The nanobody described here covers one exposed stretch of helix on its target, together with the loop residue just before it. This is a mixed surface: acidic at one end, greasy in the middle, with a basic side chain and an aromatic ring further along. The target is a DUF2218 domain-containing protein from Micromonosporaceae, and the chain shown may be only one domain of it. Every structure and every outcome below was computed; none was measured at the bench. Numbering runs sequentially along each chain as shown, so it does not follow the usual antibody schemes.

Target sequence: MPRSEAIVRTPHALHHLTQLGEHFATAVAVKTTANQALVDFTFGTCRLDATDDQLTLHADGLDDICLARIEYLVGEHLERLGARESLTTDWQPVTDSDPAQA

Starting nanobody sequence: QVQLQESGGGLVMTGGSLRLSCAVSGRTSRIFTYAWFRQAPGKEREFVSGMNLVLLKTYSADSVKDRFTISRDKTKNTVYLQMNSLKPEDTAVYYCAAGTGYRNPNLTAESDYDYWGQGTQVTVSS

This is the structural model for those sequences.
């Protein structure tokens, strides 16, 4: 299953996590702890991890299209929430291992 | 890469219908958008209808809205254009296109698409 990650530096990480969780809970299953949320789309998942200065997003899709959809849904909403901070989400692919140099 | 092959064009009377097919092959896992364009003699190629697989949206040019419908069969990896109520001004070479972008709504420019078929002729007679 394809995976990607975005690391967002913000002093408002827990606030953004809470707002993202509340937003998605209107449509899909969301499980929240003190500093984590798991959004369970039918076509994949996104886990959010907040610290004092960082929000980390971990997306996992059934295929590349599903992964792109999760990146769009989560990233665009977070960028809207953090517009005053000029937040951006830069998703990077996550592989199980680094490819060997040929 | 990605290869696109159109078929289903031909001669049809005004008011008739045709369904165009676009067989898609190659490395398609990162193809997120498909579209149909057309080019009439002496004119620039223009957008007809498109679909965004990420946003789950289809969109069409005003001139074909409610007459043309884009669709896709994932199992056959084939994109379709259903054309109904055809008019002489629909006469053109129709092209299938595929792209890797998905974040913009309304991907209607040729530059939004990376792969193109060779086209199929549709001629609508009075």
């Amino acid at each position: 299953m394809p995976r990607s990650e975005a690391i967002v530096r913000t002093p408002h990480a827990l606030h953004h996590l809470t707002q993202l969780g509340e937003h998605f809970a209107t449509a899909v299953a969301v499980k929240t702890t003190a500093n984590q949320a798991l959004v369970d789309f039918t076509f994949g998942t996104c886990r959010l991890d907040a610290t004092d200065d960082q929000l980390t997003l971990h997306a996992d899709g059934l295929d590349d299209i599903c992964l792109a959809r999760i990146e769009y849904l989560v990233g665009e909403h977070l960028e809207r929430l953090g517009a005053r901070e000029s937040l951006t989400t830069d998703w990077q692919p996550v592989t199980d291992s680094d490819p060997a140099q040929a | 890469q990605v290869q696109l092959q159109e078929s289903g064009g031909g001669l049809v009377m005004t008011g008739g219908s045709l369904r165009l097919s676009c067989a898609v092959s190659g490395r398609t896992s990162r193809i997120f958008t498909y579209a149909w364009f057309r080019q009439a003699p002496g004119k620039e190629r223009e957008f007809v209808s498109g679909m965004n697989l990420v946003l789950l949206k289809t969109y069409s040019a005003d001139s074909v809205k409610d007459r043309f419908t884009i669709s896709r069969d994932k199992t056959k990896n084939t994109v379709y254009l259903q054309m109904n109520s055809l008019k002489p001004e629909d006469t053109a070479v129709y092209y299938c296109a595929a792209g890797t972008g998905y974040r913009n709504p309304n991907l209607t420019a040729e530059s939004d698409y990376d792969y193109w078929g060779q086209g199929t002729q549709v001629t609508v007679s009075s």

In the starting design, the first binder loop (CDR1) sat over the acidic end of the helix. Its S29 hydrogen-bonded to target D64, R30 lay against D64, and F32 covered D64, I65 and A68. In CDR2, L53 rested on I65, V54 on A68 and R69, L55 on Y72 and L56 on R69, while the backbones of L53 and V54 each hydrogen-bonded to R69. In CDR3, Y102 lay over A68 and Y72 and hydrogen-bonded to E71, and R103 formed salt bridges with E76 and E79. This design was the first running best.

The first mutant carried S29A/F32I/L53I/R103I. The four original residues supplied, in turn, the hydrogen bond to D64, the aromatic cover over D64, I65 and A68, the contact with I65 plus a backbone hydrogen bond to R69, and the salt bridges to E76 and E79. The mutant was far inferior by the score, and the starting design stayed the running best. No reliable placement on the target was predicted, so no new contacts can be described. Isoleucine at 103 has no charge to offer two glutamates, which probably hurt, though the four changes cannot be separated.

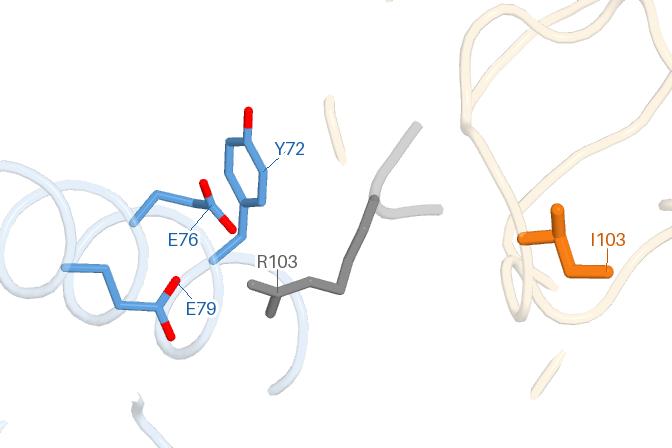
Close-up of the R103I change laid onto the earlier design's pose, with target residues Y72, E76 and E79; the old side chain is gray, the new one orange and the target blue. Dashes in these pictures mark polar contacts in a single prediction; only those that persist from model to model count as bonds in the text.

The next mutant combined S29H/F32R/V54T/Y102R. Besides S29 and F32, it altered V54, which rested on A68 and R69 and hydrogen-bonded to R69 through its backbone, and Y102, which covered A68 and Y72 and hydrogen-bonded to E71. By the score it was far inferior, and nothing was carried forward. The model again gave no trustworthy pose. A likely contributor is the charge that F32R set against a partly greasy patch, I65 and A68, in place of an aromatic ring.

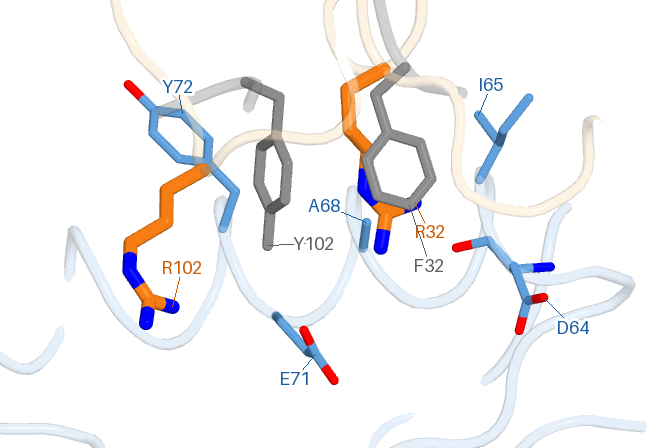
Close-up of the Y102R and F32R changes laid onto the earlier design's pose, with target residues D64, I65, A68, E71 and Y72.

L53F/Y102K came next, altering the CDR2 leucine on I65 and the CDR3 tyrosine over A68 and Y72. This mutant too was far inferior by the score, and the running best did not change. Its position on the target could not be predicted with confidence. Lysine might have been expected to suit the nearby acid E71, but it has no aromatic ring to lay over A68 and Y72, and that loss may have mattered more. The part played by L53F is unknown.

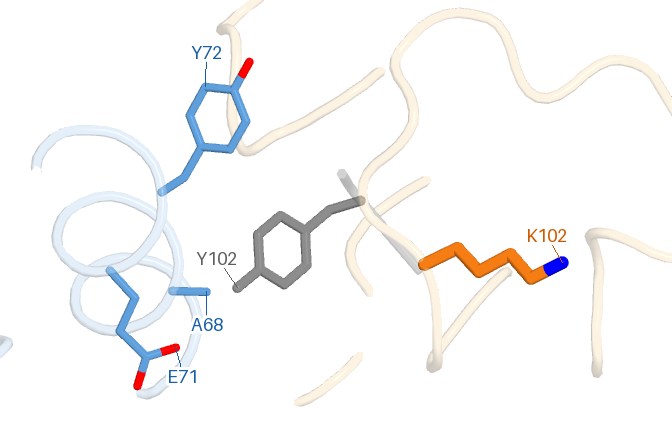
Close-up of the Y102K change laid onto the earlier design's pose, with target residues A68, E71 and Y72.

L53D/V54I changed two neighbors in CDR2: the leucine resting on I65 and the valine resting on A68 and R69, both of which also hydrogen-bonded to R69 through their backbones. The mutant was inferior by the score, by a plain margin rather than a large one, and was set aside. No dependable pose came with it. Aspartate puts a negative charge where a greasy side chain had met I65, which is the more probable fault, since V54I is a modest change in size. The pair was not tested apart.

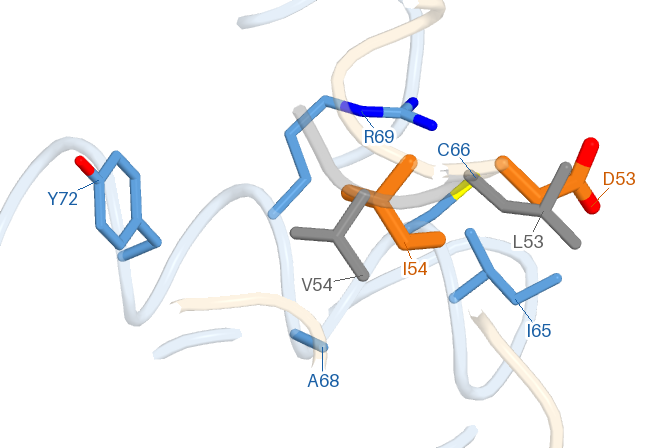
Close-up of the V54I and L53D changes laid onto the earlier design's pose, with target residues I65, C66, A68, R69 and Y72.

T33P/T58I/N106F touched one residue in each binder loop, none of which had a steady contact with the target. The mutant was plainly inferior by the score, so the starting design remained the running best. The new residues made no steady contact either, but L56, itself unchanged, lost its contact with R69. An indirect effect seems likely, perhaps because proline restricts the backbone of CDR1, but the contacts do not show which change was responsible.

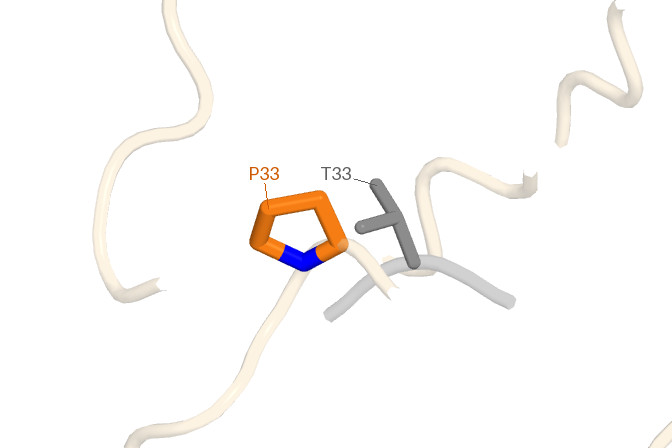
Close-up of the T33P change, with no target residue close enough to be drawn.

R30K/L53W/V54W/Y102L altered the arginine lying against D64, the two CDR2 residues on I65, A68 and R69, and the tyrosine over A68 and Y72. It proved far inferior by the score and was not kept. The model could not place it confidently. Two tryptophans side by side, where a leucine and a valine had fitted, were probably too bulky for this part of the interface, although the loss of the ring at 102 could have contributed as well.

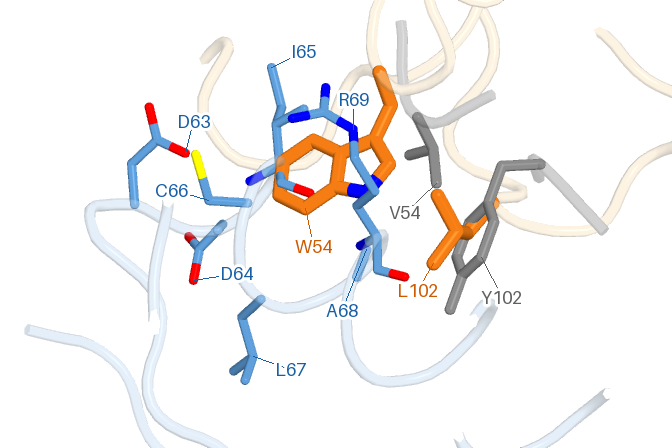
Close-up of the V54W and Y102L changes laid onto the earlier design's pose, with target residues D63, D64, I65, C66, L67, A68 and R69.

With F32Q/L56K/R103K, the changes fell on the phenylalanine over D64, I65 and A68, the leucine on R69, and the arginine bridging E76 and E79. The score put this mutant far below the running best, making it clearly inferior, and the starting design was retained. Again there was no pose firm enough to read contacts from. R103K at least preserved the positive charge. L56K, by contrast, set a second positive charge beside R69, where repulsion is a plausible cost, and F32Q gave up an aromatic ring.

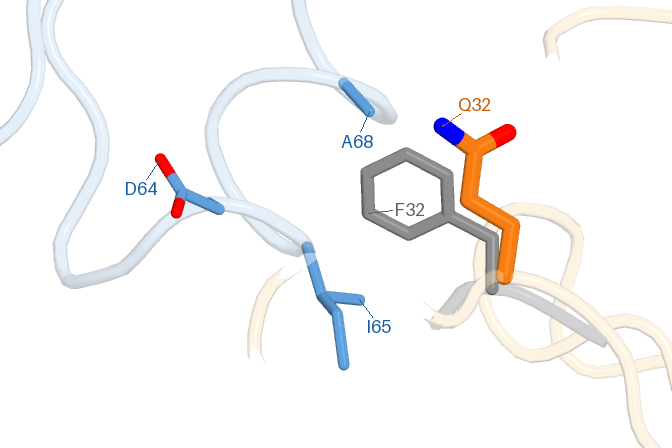
Close-up of the F32Q change laid onto the earlier design's pose, with target residues D64, I65 and A68.

S29F/Y102T replaced the serine that hydrogen-bonded to D64 and the tyrosine that covered A68 and Y72 and hydrogen-bonded to E71. The result was far inferior by the score, leaving the running best as it was. No confident contacts were predicted for either new residue. Threonine is small and has no ring, so it probably left A68 and Y72 poorly covered; phenylalanine at 29, which cannot hydrogen-bond through its side chain, may have added to the damage.

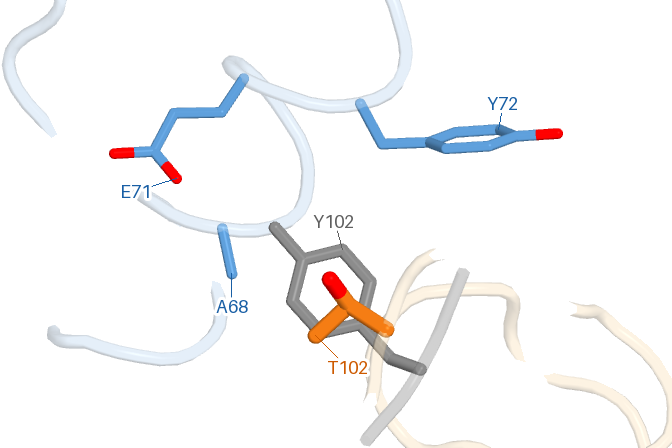
Close-up of the Y102T change, with target residues A68, E71 and Y72.

T33I/L56E paired a CDR1 residue that had no steady target contact with the CDR2 leucine resting on R69. This mutant was superior by the score and became the running best. I33 still made no steady contact. E56 stayed against R69 and gained a salt bridge with it, a sensible pairing of opposite charges that may account for some of the predicted gain. T33I could also have helped, in a way the contacts do not reveal.

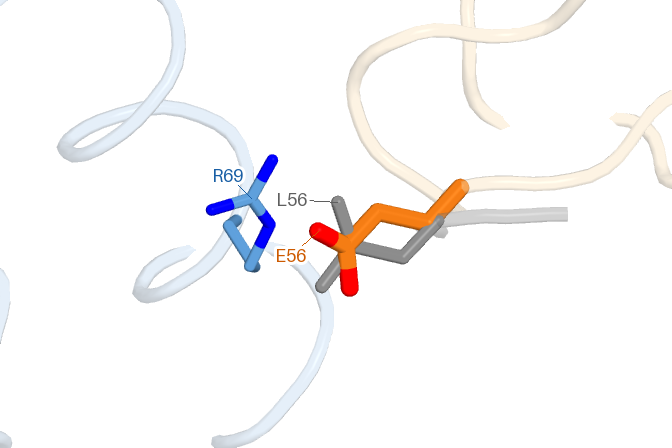
Close-up of the L56E change, with target residue R69.

R30A/F32Y/L53H was built on that new background, in which R30 both lay against D64 and formed a salt bridge with it. F32 still covered D64, I65 and A68, and L53 still met I65. The mutant was far inferior by the score, and the T33I/L56E design was kept. The prediction offered no reliable pose. Alanine has no charge with which to answer D64, a likely weakness, but the effects of the other two changes are mixed in with it.

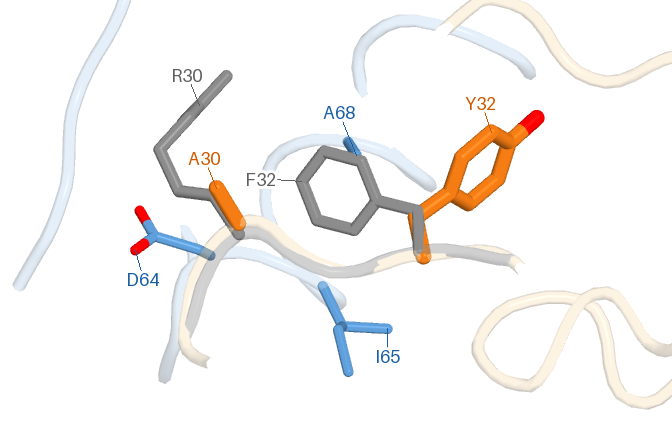
Close-up of the F32Y and R30A changes laid onto the earlier design's pose, with target residues D64, I65 and A68.

S29R/E56Q/R103N altered the serine hydrogen-bonded to D64, the glutamate paired with R69, and the arginine bridging E76 and E79. It was far inferior by the score and was dropped. This time the contacts could be read. R29 gained a salt bridge with D64, Q56 kept only its packing against R69, and N103 was left with a slight touch on Y72. The losses of charge pairing at 56 and 103 probably outweighed the new pair at 29.

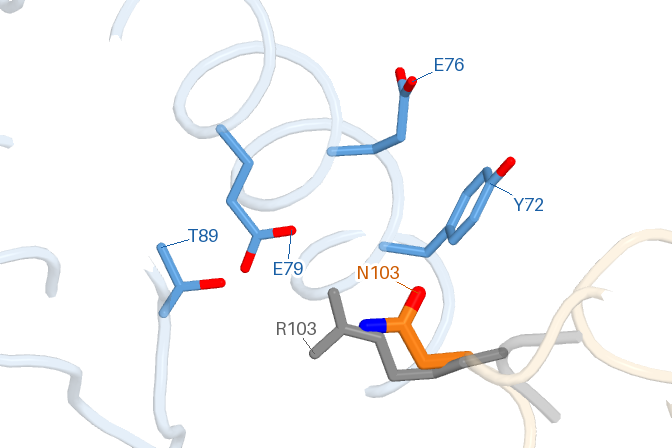
Close-up of the R103N change, with target residues Y72, E76, E79 and T89.

R30K/F32Y/E56L changed the arginine paired with D64, the phenylalanine over D64, I65 and A68, and the glutamate paired with R69, the last returning to the original leucine. The mutant was superior by the score and took over as the running best. The contacts do not explain why: K30 stayed against D64 without the salt bridge, Y32 kept I65 and A68 but not D64, and L56 lay on R69 without a charge pair. Evidently the salt bridge at 56 was not essential to a good prediction.

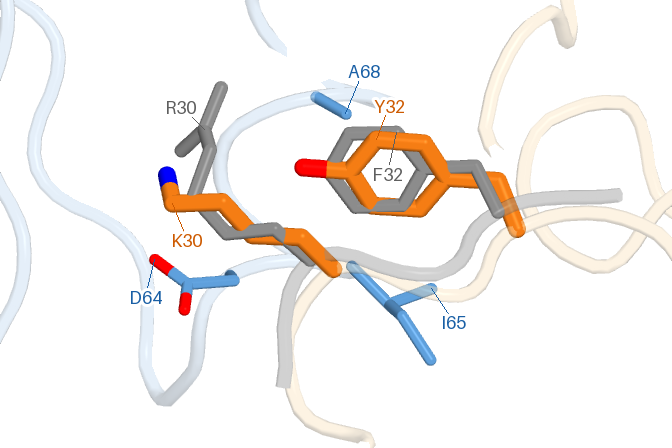
Close-up of the F32Y and R30K changes, with target residues D64, I65 and A68.

S29K/K30Y/V54Q/Y102Q started from this design, in which S29 hydrogen-bonded to D64 and lay against it, K30 also met D64, V54 held A68 and R69, and Y102 covered A68 and Y72 but no longer hydrogen-bonded to E71. The mutant was far inferior by the score, and the running best stood. No firm pose emerged. Glutamine at 102 is polar and lacks a ring, making it a poor match for A68 and Y72, but any of the four changes may have contributed.

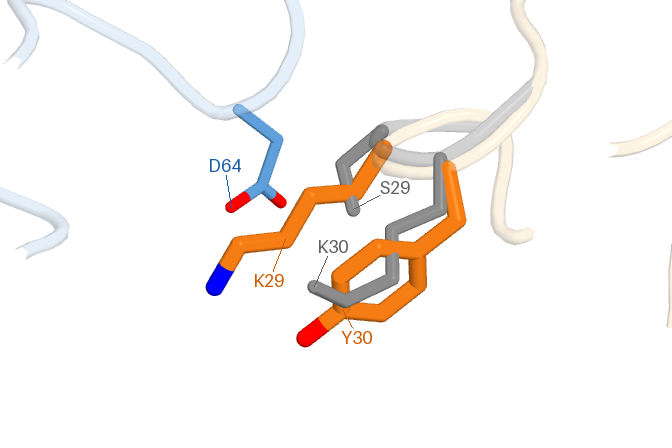
Close-up of the K30Y and S29K changes laid onto the earlier design's pose, with target residue D64.

K30R/Y32F/Y102W/R103K restored the original residues at 30 and 32, where lysine had lain against D64 and tyrosine on I65 and A68. It also changed Y102, over A68 and Y72, and R103, which in this background had no steady target contact. The mutant was superior by the score and became the running best. R30 regained its salt bridge with D64, F32 met D64 and I65, W102 still covered A68 and Y72, and K103 made no steady contact. The larger aromatic surface of tryptophan may have helped, as may the recovered charge pair.

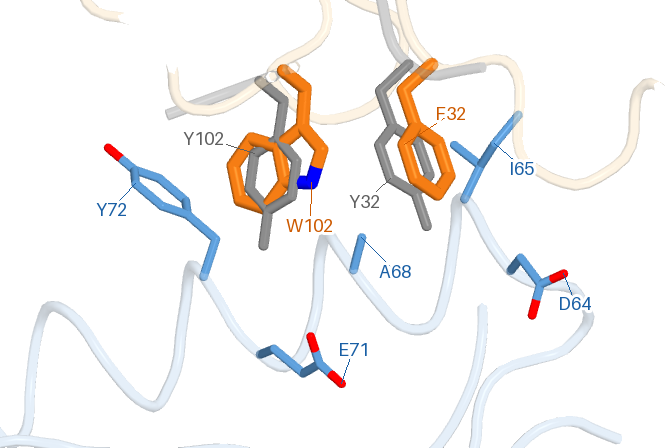
Close-up of the Y32F and Y102W changes, with target residues D64, I65, A68, E71 and Y72.

S29T/F32Y modified two CDR1 residues on the new design: the serine hydrogen-bonded to D64 and the phenylalanine on D64 and I65. It was far inferior by the score and went no further. T29 retained only a marginal contact with D64, Y32 moved to I65 and A68, and the unchanged R30 lost its salt bridge with D64. The weakened hold on D64 is the probable reason. F32Y had been part of a superior mutant earlier, so its effect appears to depend on the rest of the design.

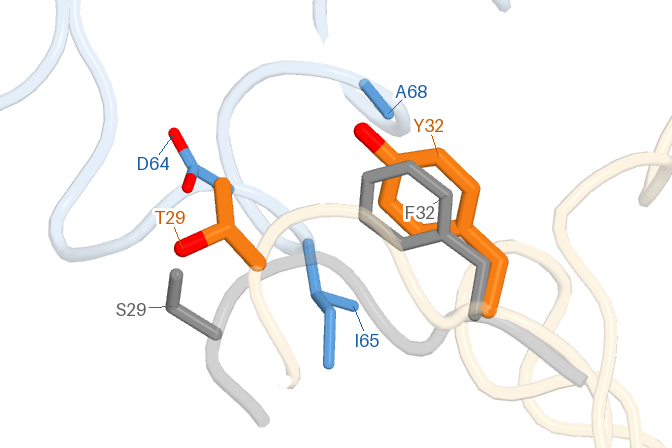
Close-up of the F32Y and S29T changes, with target residues D64, I65 and A68.

R30K/L55Y altered the arginine paired with D64 and the leucine resting on Y72. By the score the mutant was far inferior, and the running best was unchanged. K30 still lay against D64 but without a salt bridge, and Y55 still met Y72. Losing the charge pair may have contributed. Yet R30K had also been present in a superior mutant, and the retained contacts do not account for so large a drop.

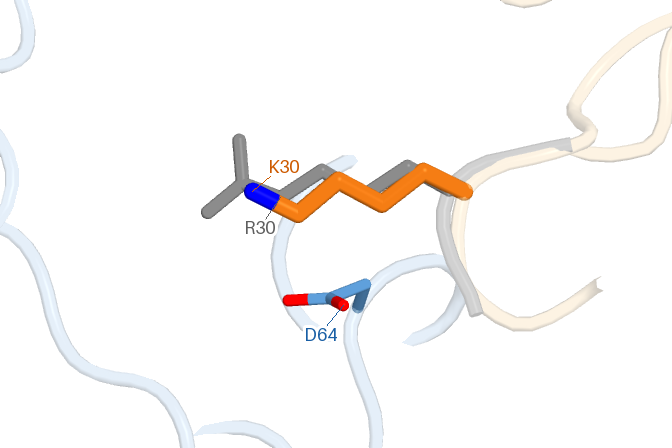
Close-up of the R30K change, with target residue D64.

L53W/V54I returned to the CDR2 pair that rested on I65, A68 and R69 and hydrogen-bonded to R69 through the backbone. The outcome was far inferior by the score, and neither change was retained. The model reached no confident pose. Tryptophan is much larger than leucine and may not have fitted against I65, while the role of V54I remains unresolved.

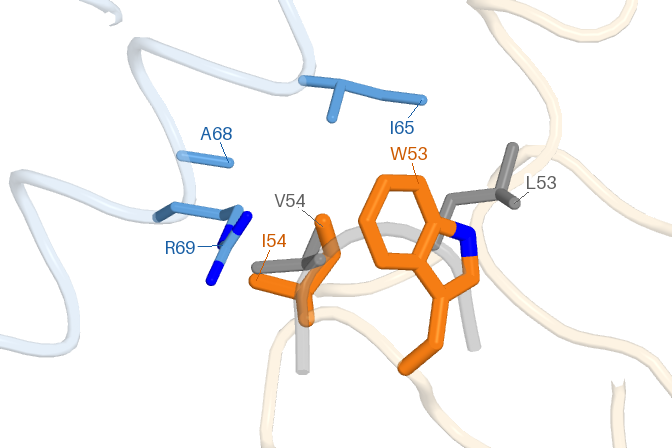
Close-up of the V54I and L53W changes, with target residues I65, A68 and R69.

R30K/F32W/L55F/L56Q changed the arginine paired with D64, the phenylalanine on D64 and I65, the leucine on Y72 and the leucine on R69. This mutant was also far inferior by the score, and the running best held. Its contacts could not be predicted reliably. F32W and L55F both enlarged side chains that already had partners, so crowding is possible, but four simultaneous changes leave the cause open.

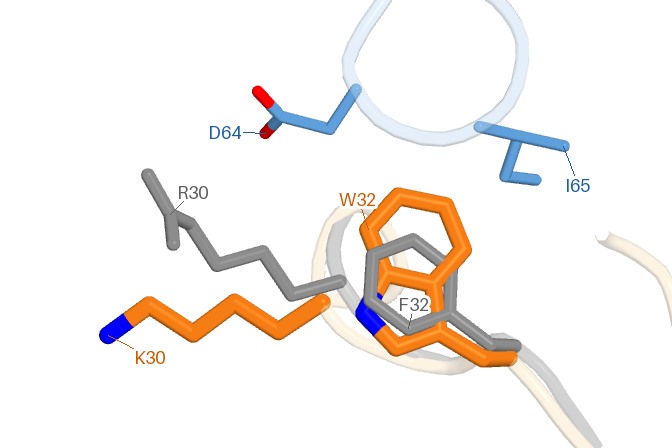
Close-up of the F32W and R30K changes laid onto the earlier design's pose, with target residues D64 and I65.

The overall best was therefore the K30R/Y32F/Y102W/R103K mutant. After the reversals along the way, it differed from the starting design only by T33I/Y102W/R103K, and it was far superior to that design by the score. Its predicted interface was confident, and included a salt bridge from framework residue K74 to target D63.

Final nanobody sequence: QVQLQESGGGLVMTGGSLRLSCAVSGRTSRIFIYAWFRQAPGKEREFVSGMNLVLLKTYSADSVKDRFTISRDKTKNTVYLQMNSLKPEDTAVYYCAAGTGWKNPNLTAESDYDYWGQGTQVTVSS

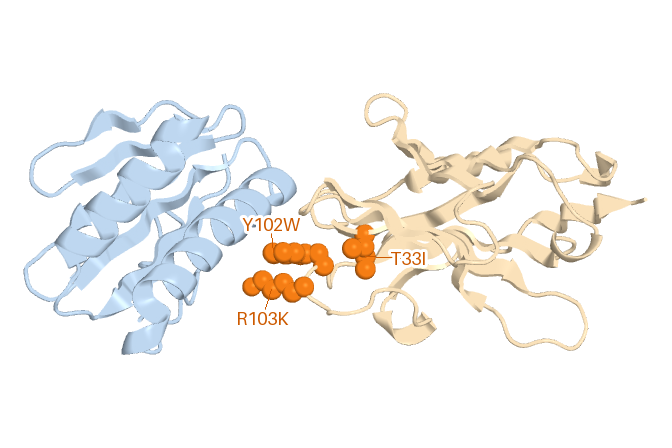
The whole final complex, with the target in pale blue, the binder in pale orange and the side chains that differ from the starting design shown as orange spheres.

For this target, the predictions favor a binder that answers the acidic end of the helix with polar and positive groups and covers the middle with compact greasy ones. At 29, serine, hydrogen-bonded to D64, was never bettered: small, aromatic and positively charged replacements all appeared in far inferior mutants, always with other changes. At 30, a positive charge facing D64 is favored. Arginine can form the salt bridge, and lysine gave mixed results. At 32, an aromatic residue is the safer choice; phenylalanine is in the best design, tyrosine depended on its background, and tryptophan appeared only in a poor combination.

In CDR2, L53 on I65 and V54 on A68 and R69 are best left alone, since polar, charged and bulkier replacements all came with losses. L55, on Y72, also did worse in both mutants that gave it an aromatic ring. Position 56 is more tolerant: leucine and glutamate both occurred in superior designs, whereas lysine and glutamine, beside R69, did not.

At 102, the predictions favor a large aromatic residue over A68 and Y72. Tryptophan is in the best design, and every non-aromatic replacement came in a far inferior mutant. Position 103 need not bridge E76 and E79, since the best design has no steady contact there. At 33, isoleucine is compatible with a strong prediction, while proline appeared only in an inferior one. Because every mutant combined several changes, these are leanings for each position, not isolated effects.